# Mutating a nanobody against acetolactate synthase

The target is acetolactate synthase from Rhodobacterales, possibly a single domain of it: MRGWGCAFAVLSLVSTHVVAEASLPVPSGQPIYLDNVLLDENPGELWLRFRFVAPNIGQTVGRVGYDVSAVDMDHLCKTLAVPYVAQRELMPARVVISLSDTAVAFGESAPGVTQFFEAYRLENADCIWEEF

The starting binder is a nanobody of 119 residues: QVQLVESGGGLVQPGGSLRLSCAASGSISDFLVVGWYRQAPGEQRESVASMYFTGITSYADSVKGRFTISRDNAKNTVALQMNSLKPEDTAVYYCHAKVLGRSGTEDYWGQGTQVTVSS

Predicted complex (target, then binder):
Amino acid sequence: MRGWGCAFAVLSLVSTHVVAEASLPVPSGQPIYLDNVLLDENPGELWLRFRFVAPNIGQTVGRVGYDVSAVDMDHLCKTLAVPYVAQRELMPARVVISLSDTAVAFGESAPGVTQFFEAYRLENADCIWEEF
Amino acid sequence: QVQLVESGGGLVQPGGSLRLSCAASGSISDFLVVGWYRQAPGEQRESVASMYFTGITSYADSVKGRFTISRDNAKNTVALQMNSLKPEDTAVYYCHAKVLGRSGTEDYWGQGTQVTVSS
């Protein structure tokens, strides 16, 4: 009888006091917000960029590191980029998922801002990780 | 250009309900995110509820379980159902949309509708 009484009280309080925010669900549970989507039409190729703010990413203890964040970026590609491409009937050569700890305009220098990103090729409604 | 027009605000007693509506001039099926923000006097504007084009929703902790965001593509509207209202819910409520434009996403805001929860 010990376990069920304690679980009720603790779980109820934790679930009612989560900080309010409009964040996307990702495997790590870190807060992630969509900042910008753009069609980057460089010569000969279309790149689709989904740019997110993830305020807790970083390289120091207590921050969400690259390896954990990479799993989240795979998830965002599959759950947002794939449906977007299908809905808009786009044929991008690449999809880029990027996270930054604060909002950064595309193409601007951002000293002191942590940024992680992954590039993908879309094939048959799946995200195929690509170097570069 | 996207225009957003809120309606449904007003005065309500604590424990009561209101339904806000947001009419959009552009097709809401093209919106990446639709949502509601609020701002009380002297406070920063804060996110209340969001819905992504995929149907994924998110809510501020202070309203979770009491507020529900929905969209009606046929009527081209977004709604916020507000139940069990409290005095701390008193604010101007703004409709928000994030839409893909020519050089990235653009944010559009309504003019706001007042919600007052008072005895």

The site comprises a target loop around Ala22 to Pro25, a strand from Leu34 to Leu39, and a helical face bearing Leu80, Pro83, Tyr84, Gln87 and Arg88. Of the nanobody's three binding loops, CDR1 meets the strand and helix, CDR2 touches all three regions, and CDR3 runs along the strand. Numbering is sequential along each chain, with no antibody scheme applied.

All structures and binding outcomes here come from computation, not from experiment. Each trial mutates the running best, initially the starting binder, and is compared with it.

## Trial 1: Ser58His + Thr105Val

Under this variant, interaction with the target is predicted to be disfavoured. In CDR2, His58 still touches target Ala22 but loses serine's hydrogen bond to the Ser23 backbone. In CDR3, valine resembles threonine without its hydroxyl, and hydrogen bonds to target Asp35, Asn36 and Val37 are lost, although a backbone bond to Asn36 survives. Either mutation could be responsible, and neither is kept.

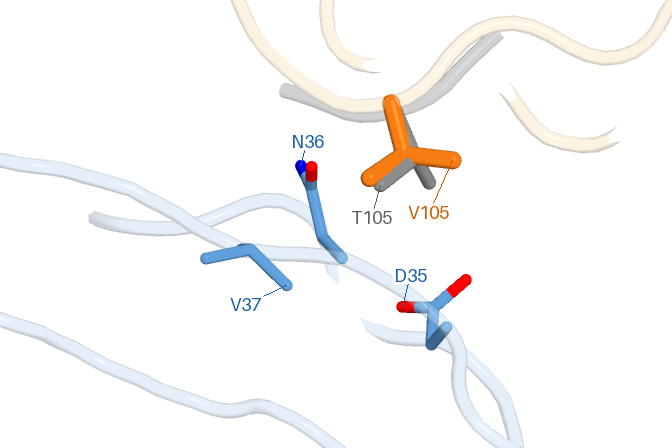
Thr105Val beside target Asp35, Asn36 and Val37, with the old binder laid onto the new pose, the old side chain gray, the new one orange and target residues blue. Only one of the repeated predictions is pictured each time, with dashes for its possible hydrogen bonds; the text follows the consensus of the predictions, so the two can differ.

## Trial 2: Gly104Ile

Scored against the running best, this variant's predicted binding is far better. Glycine, lacking a side chain, only grazes the target strand, whereas isoleucine rests against target Leu38. Binder Ser103 gains a backbone hydrogen bond with target Leu39, and binder Thr105 trades its bonds to Asn36 for another to the Val37 backbone. A hydrophobic, β-branched residue probably helps CDR3 lie extended along the strand. Gly104Ile enters the running best.

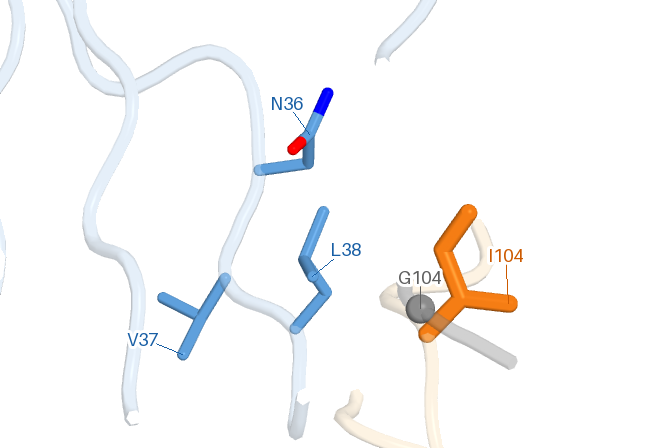
Gly104Ile beside target Asn36, Val37 and Leu38.

## Trial 3: Tyr52Ile + Thr105Gly

Under these mutations, modelled binding is far worse. Tyr52 in CDR2 spans target Leu24 and Leu34, while the shorter isoleucine touches Leu24 and Leu80. Gly105 loses threonine's hydrogen bonds to target Val37, the pose shifts, and binder Ser103 loses its bond to target Leu39. With both loops disturbed, the cost cannot be divided. The pair is discarded.

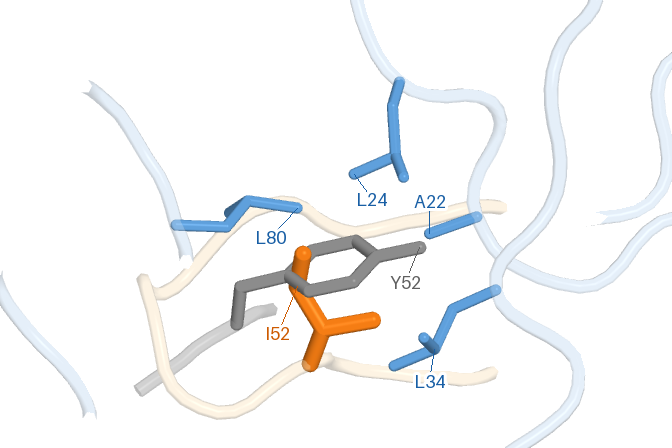
Tyr52Ile among target Leu24, Leu34 and Leu80.

## Trial 4: Leu32Gln + Leu100Val

Interaction is predicted to be strongly disfavoured under this variant. Leu32 in CDR1 and Leu100 in CDR3 both contact target Val37 and Tyr84, and also reach Leu34 and Leu39 respectively. Making one polar and the other shorter plausibly weakens this shared hydrophobic cluster, but the variant has no reliable placement to inspect. Both leucines stay.

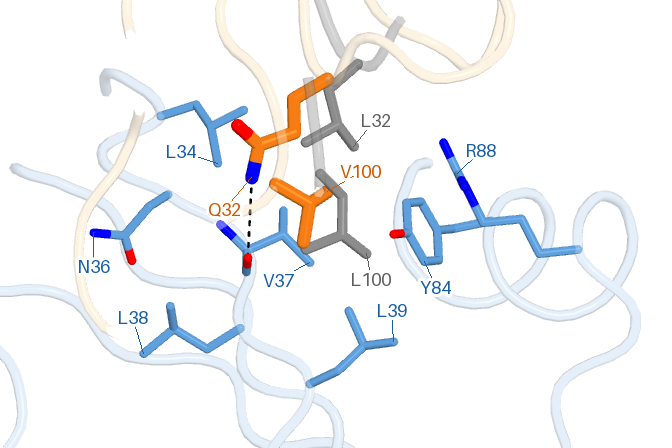
Leu32Gln + Leu100Val near target Leu34, Val37, Leu39 and Tyr84.

## Trial 5: Leu100Pro

Against the running best, this variant's computed binding is judged worse. Proline touches target Arg88 but gives up leucine's contacts with Val37, Leu39 and Tyr84. Its ring folds back onto its own backbone and probably cannot reach that hydrophobic surface. Leucine is retained.

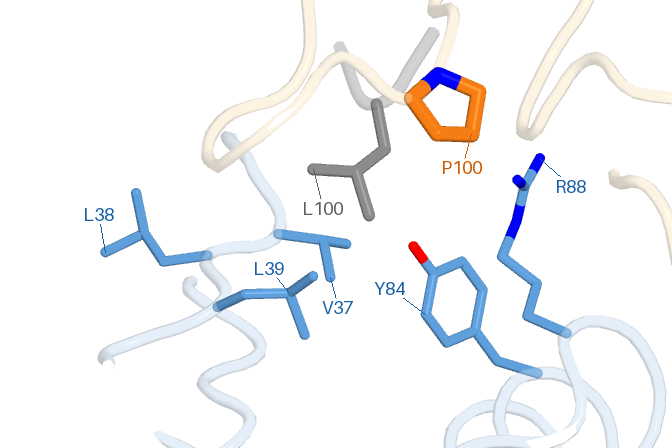
Leu100Pro near target Val37, Leu39, Tyr84 and Arg88.

## Trial 6: Ser103Asp

Under Ser103Asp, predicted binding is essentially unaffected. Both residues form a hydrogen bond with target Leu39 that involves only backbone atoms, which likely explains why the added charge matters little. The running best keeps serine.

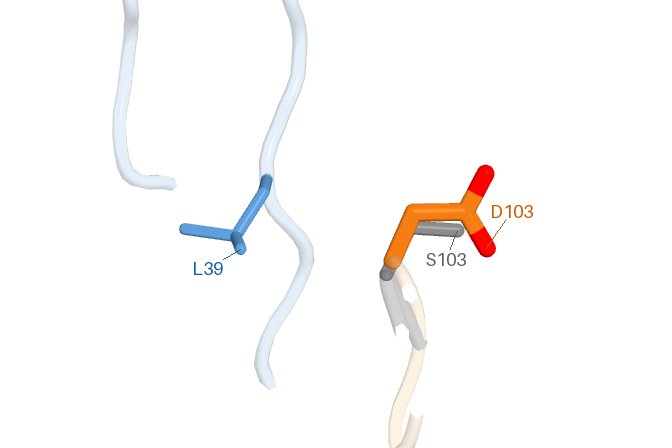
Ser103Asp beside target Leu39.

## Trial 7: Ile104Leu + Thr105Phe

With this pair, interaction is expected to be strongly disfavoured, and the complex cannot be modelled with confidence. In the running best, Ile104 lies against target Leu38 and Thr105 hydrogen-bonds to Val37. The variant removes β-branching at both positions and replaces a hydroxyl with a bulky ring, any of which might unsettle the strand pairing. It is set aside.

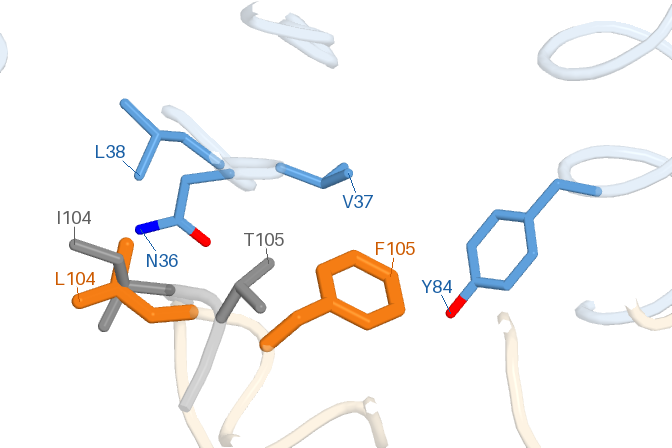
Ile104Leu + Thr105Phe near target Asn36, Val37 and Leu38.

## Trial 8: Asp30Pro + Tyr52Asp

Compared with the running best, predicted binding is far worse, with no dependable binding geometry. Asp30 only brushes target Gln87, but proline could distort CDR1. Aspartate at 52 puts a charge where a ring meets target Leu24 and Leu34, and burying charge among leucines is generally costly. The two effects cannot be separated, and neither mutation is kept.

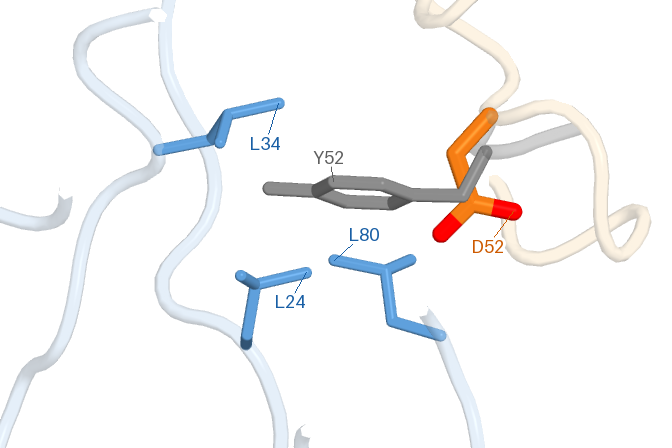
Tyr52Asp near target Leu24, Leu34 and Leu80.

## Trial 9: Val33Arg + Tyr52Phe

Under these mutations, modelled binding is about the same. Position 33 in CDR1 stays marginal to target Leu34 with either side chain. Phe52 preserves the contacts with target Leu24 and Leu34 and adds Leu80, suggesting that tyrosine's ring matters more than its hydroxyl. The running best is unchanged.

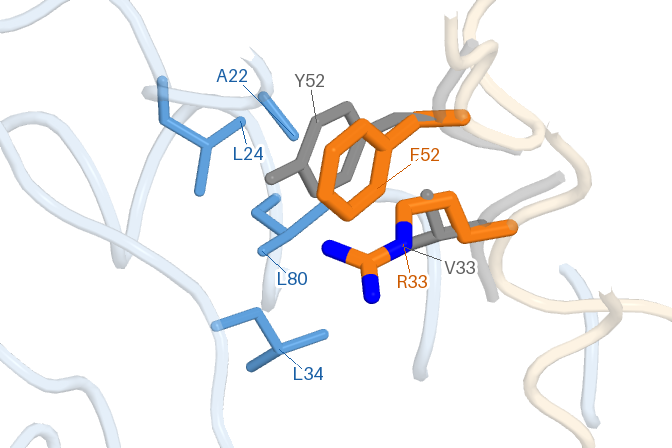
Val33Arg + Tyr52Phe near target Leu24, Leu34 and Leu80.

## Trial 10: Tyr59Phe + Lys98Ser

This variant is predicted to disfavour the interaction. Position 59 in CDR2 hardly reaches target Ala22 before or after. In CDR3, Lys98 hydrogen-bonds to the backbone of target Asp35, whereas the short serine makes no lasting contact. That loss is the likelier cause, although it is not tested alone. Both mutations are dropped.

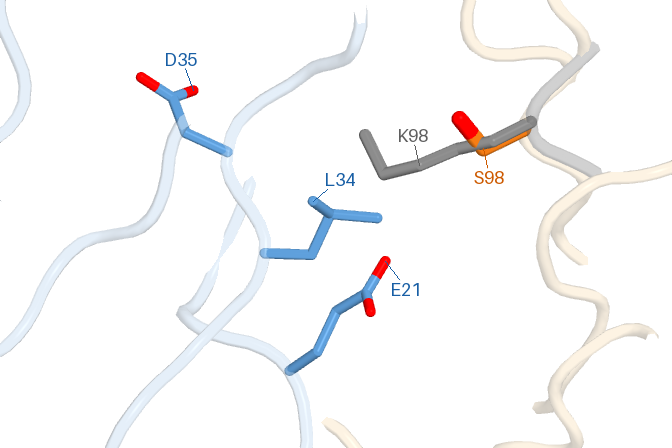
Lys98Ser near target Glu21, Leu34 and Asp35.

## Trial 11: Leu32Tyr

Scored against the running best, this variant's computed binding is far worse, and no trustworthy pose emerges. Leucine sits among target Leu34, Val37 and Tyr84. A larger, rigid ring with a polar tip probably does not fit that space. Leu32 remains.

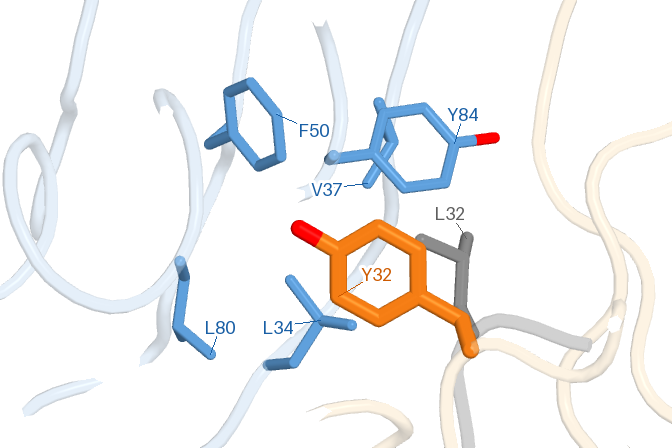
Leu32Tyr near target Leu34, Val37 and Tyr84.

## Trial 12: Lys98Leu

Under Lys98Leu, predicted binding is better. Leucine gives up the hydrogen bond to target Asp35 and only skims His17, Leu34 and Asp35, so its own contacts do not explain the gain. The pose shifts, bringing binder Asp30, Val33 and Tyr37 against target Arg88, Ala20 and Val18 respectively. Meanwhile binder Thr54 leaves target Pro83, and binder Ser58 loses its bond to Ser23. A sizeable nonpolar residue may suit this neighbourhood better than lysine or serine. The mutation joins the running best.

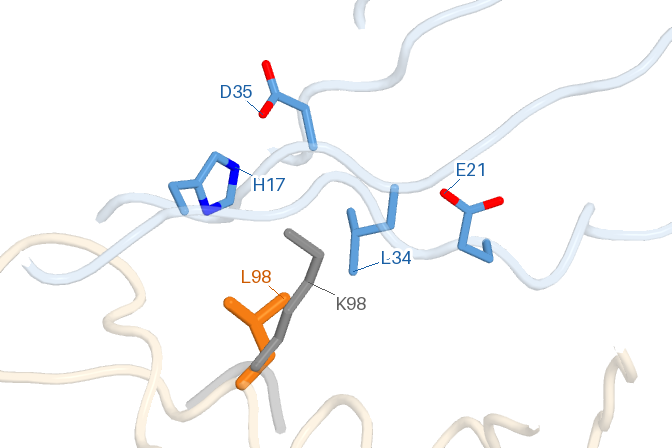
Lys98Leu near target His17, Leu34 and Asp35.

## Trial 13: Ser58Pro + Ser103Asp

Interaction is predicted to be favoured under this variant. Proline contacts target Ala22 and Ser23, where serine by now touches only Ala22, and Asp103 keeps the backbone bond to target Leu39. The pose shifts again: binder Thr54 regains target Pro83 and binder Leu98 settles against Leu34, while some contacts with Ala20 and Arg88 lapse. The earlier neutrality of Ser103Asp points toward proline as the cause, but that test used a different background. Both mutations are carried forward.

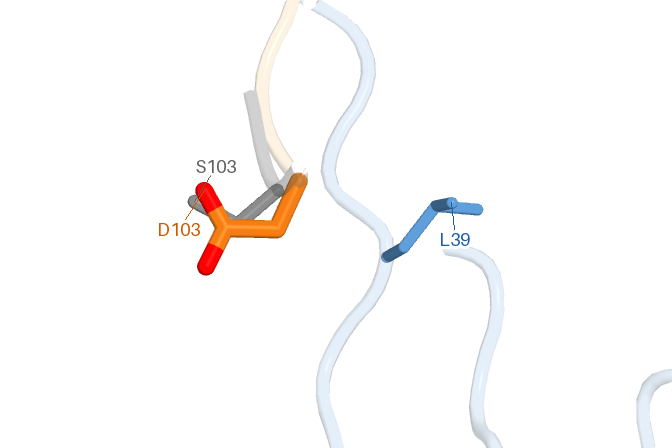
Ser103Asp beside target Leu39.

## Trial 14: Tyr52Ser + Thr105Ser

Against the running best, modelled binding is judged far worse. Ser105 preserves threonine's hydrogen bonds and contact with target Val37. Ser52, however, scarcely reaches target Leu24, whereas tyrosine now spans Leu24, Leu34 and Leu80. The contacts implicate the missing ring, although the pairing prevents a firm assignment. Neither mutation is kept.

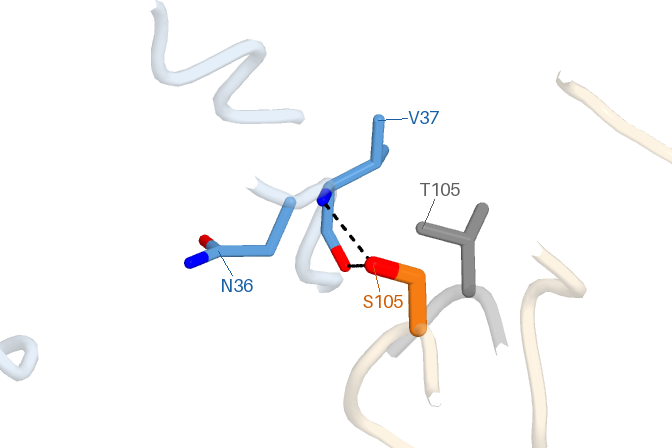
Thr105Ser beside target Asn36 and Val37.

## Trial 15: Leu100Tyr

Under Leu100Tyr, binding is expected to be worse. In the current pose leucine rests on target Leu39, while tyrosine contacts Tyr84 and Arg88 instead. Like proline, it reaches the helix but loses the strand, suggesting that the strand contact is the more valuable. Leu100 stays.

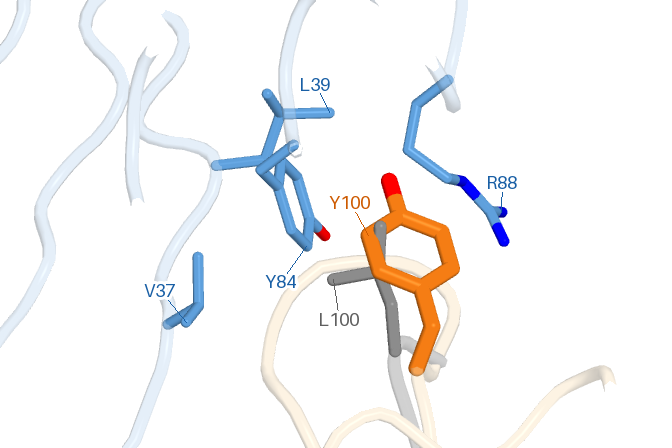
Leu100Tyr near target Leu39, Tyr84 and Arg88.

## Trial 16: Ile104Gly

This reversion is predicted to disfavour the interaction. Isoleucine's contacts with target Asn36 and Leu38 give way to glancing ones with Val37 and Leu38. The side chain thus appears to remain useful after the shifts in pose, and isoleucine is retained.

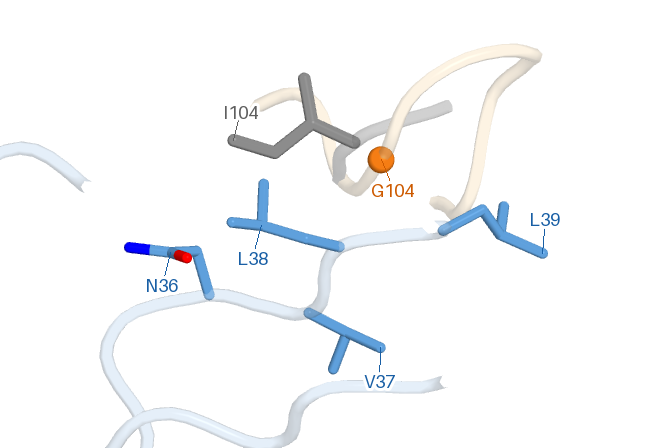
Ile104Gly beside target Asn36, Val37 and Leu38.

## Trial 17: Tyr52Leu

Scored against the running best, this variant's predicted binding is worse. Leucine keeps target Leu24 and Leu80 but misses Leu34, as isoleucine did. Because this mutation stands alone, it gives the clearest sign that hydrophobicity is not enough here and that a ring's reach probably matters. Tyr52 is kept.

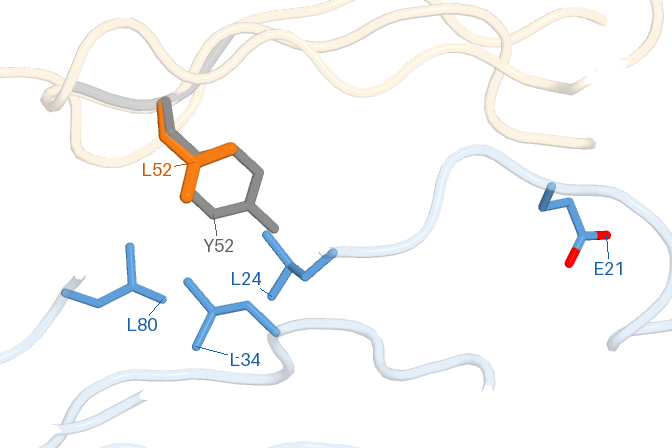
Tyr52Leu among target Leu24, Leu34 and Leu80.

## The resulting design

The overall best comes from trial 13 and carries Ser58Pro + Lys98Leu + Ser103Asp + Gly104Ile. Its predicted binding is far better than that of the starting binder, and its interface is modelled with confidence.

Its sequence is: QVQLVESGGGLVQPGGSLRLSCAASGSISDFLVVGWYRQAPGEQRESVASMYFTGITPYADSVKGRFTISRDNAKNTVALQMNSLKPEDTAVYYCHALVLGRDITEDYWGQGTQVTVSS

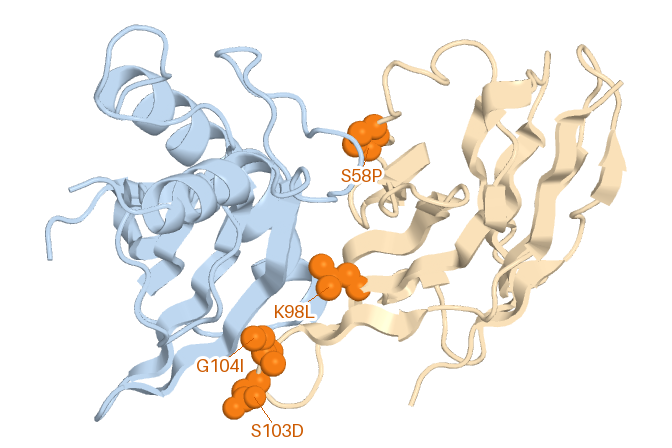
The whole final complex, with the target pale blue, the binder pale orange and side chains that differ from the start as orange spheres.

## What this target wants from a binder

The predictions favour a CDR3 that pairs with the target strand, with hydrophobic side chains around its backbone hydrogen bonds. Binder Ile104 covers target Leu38, Leu100 meets Leu39, and Leu98 meets Leu34. Position 103 bonds through its backbone and accepts serine or aspartate. Thr105 bonds to target Val37, and a small hydroxyl-bearing residue seems suitable there, although every replacement came with a second mutation.

Elsewhere, the models favour leucine at binder position 32, between target Leu34, Val37 and Tyr84, and an aromatic ring at 52, spanning target Leu24, Leu34 and Leu80. Binder Phe53 and Thr54 against the helix and Ile56 against target Pro25 contribute contacts but were never varied. Pro58 appears to suit the target loop at Ala22 and Ser23.

The predictions argue against glycine at binder position 104, tyrosine at 32, proline or tyrosine at 100, and leucine at 52. Less directly, from paired mutations, they also discourage small or charged residues at 52, glutamine at 32, serine at 98, and loss of the hydroxyl at 105.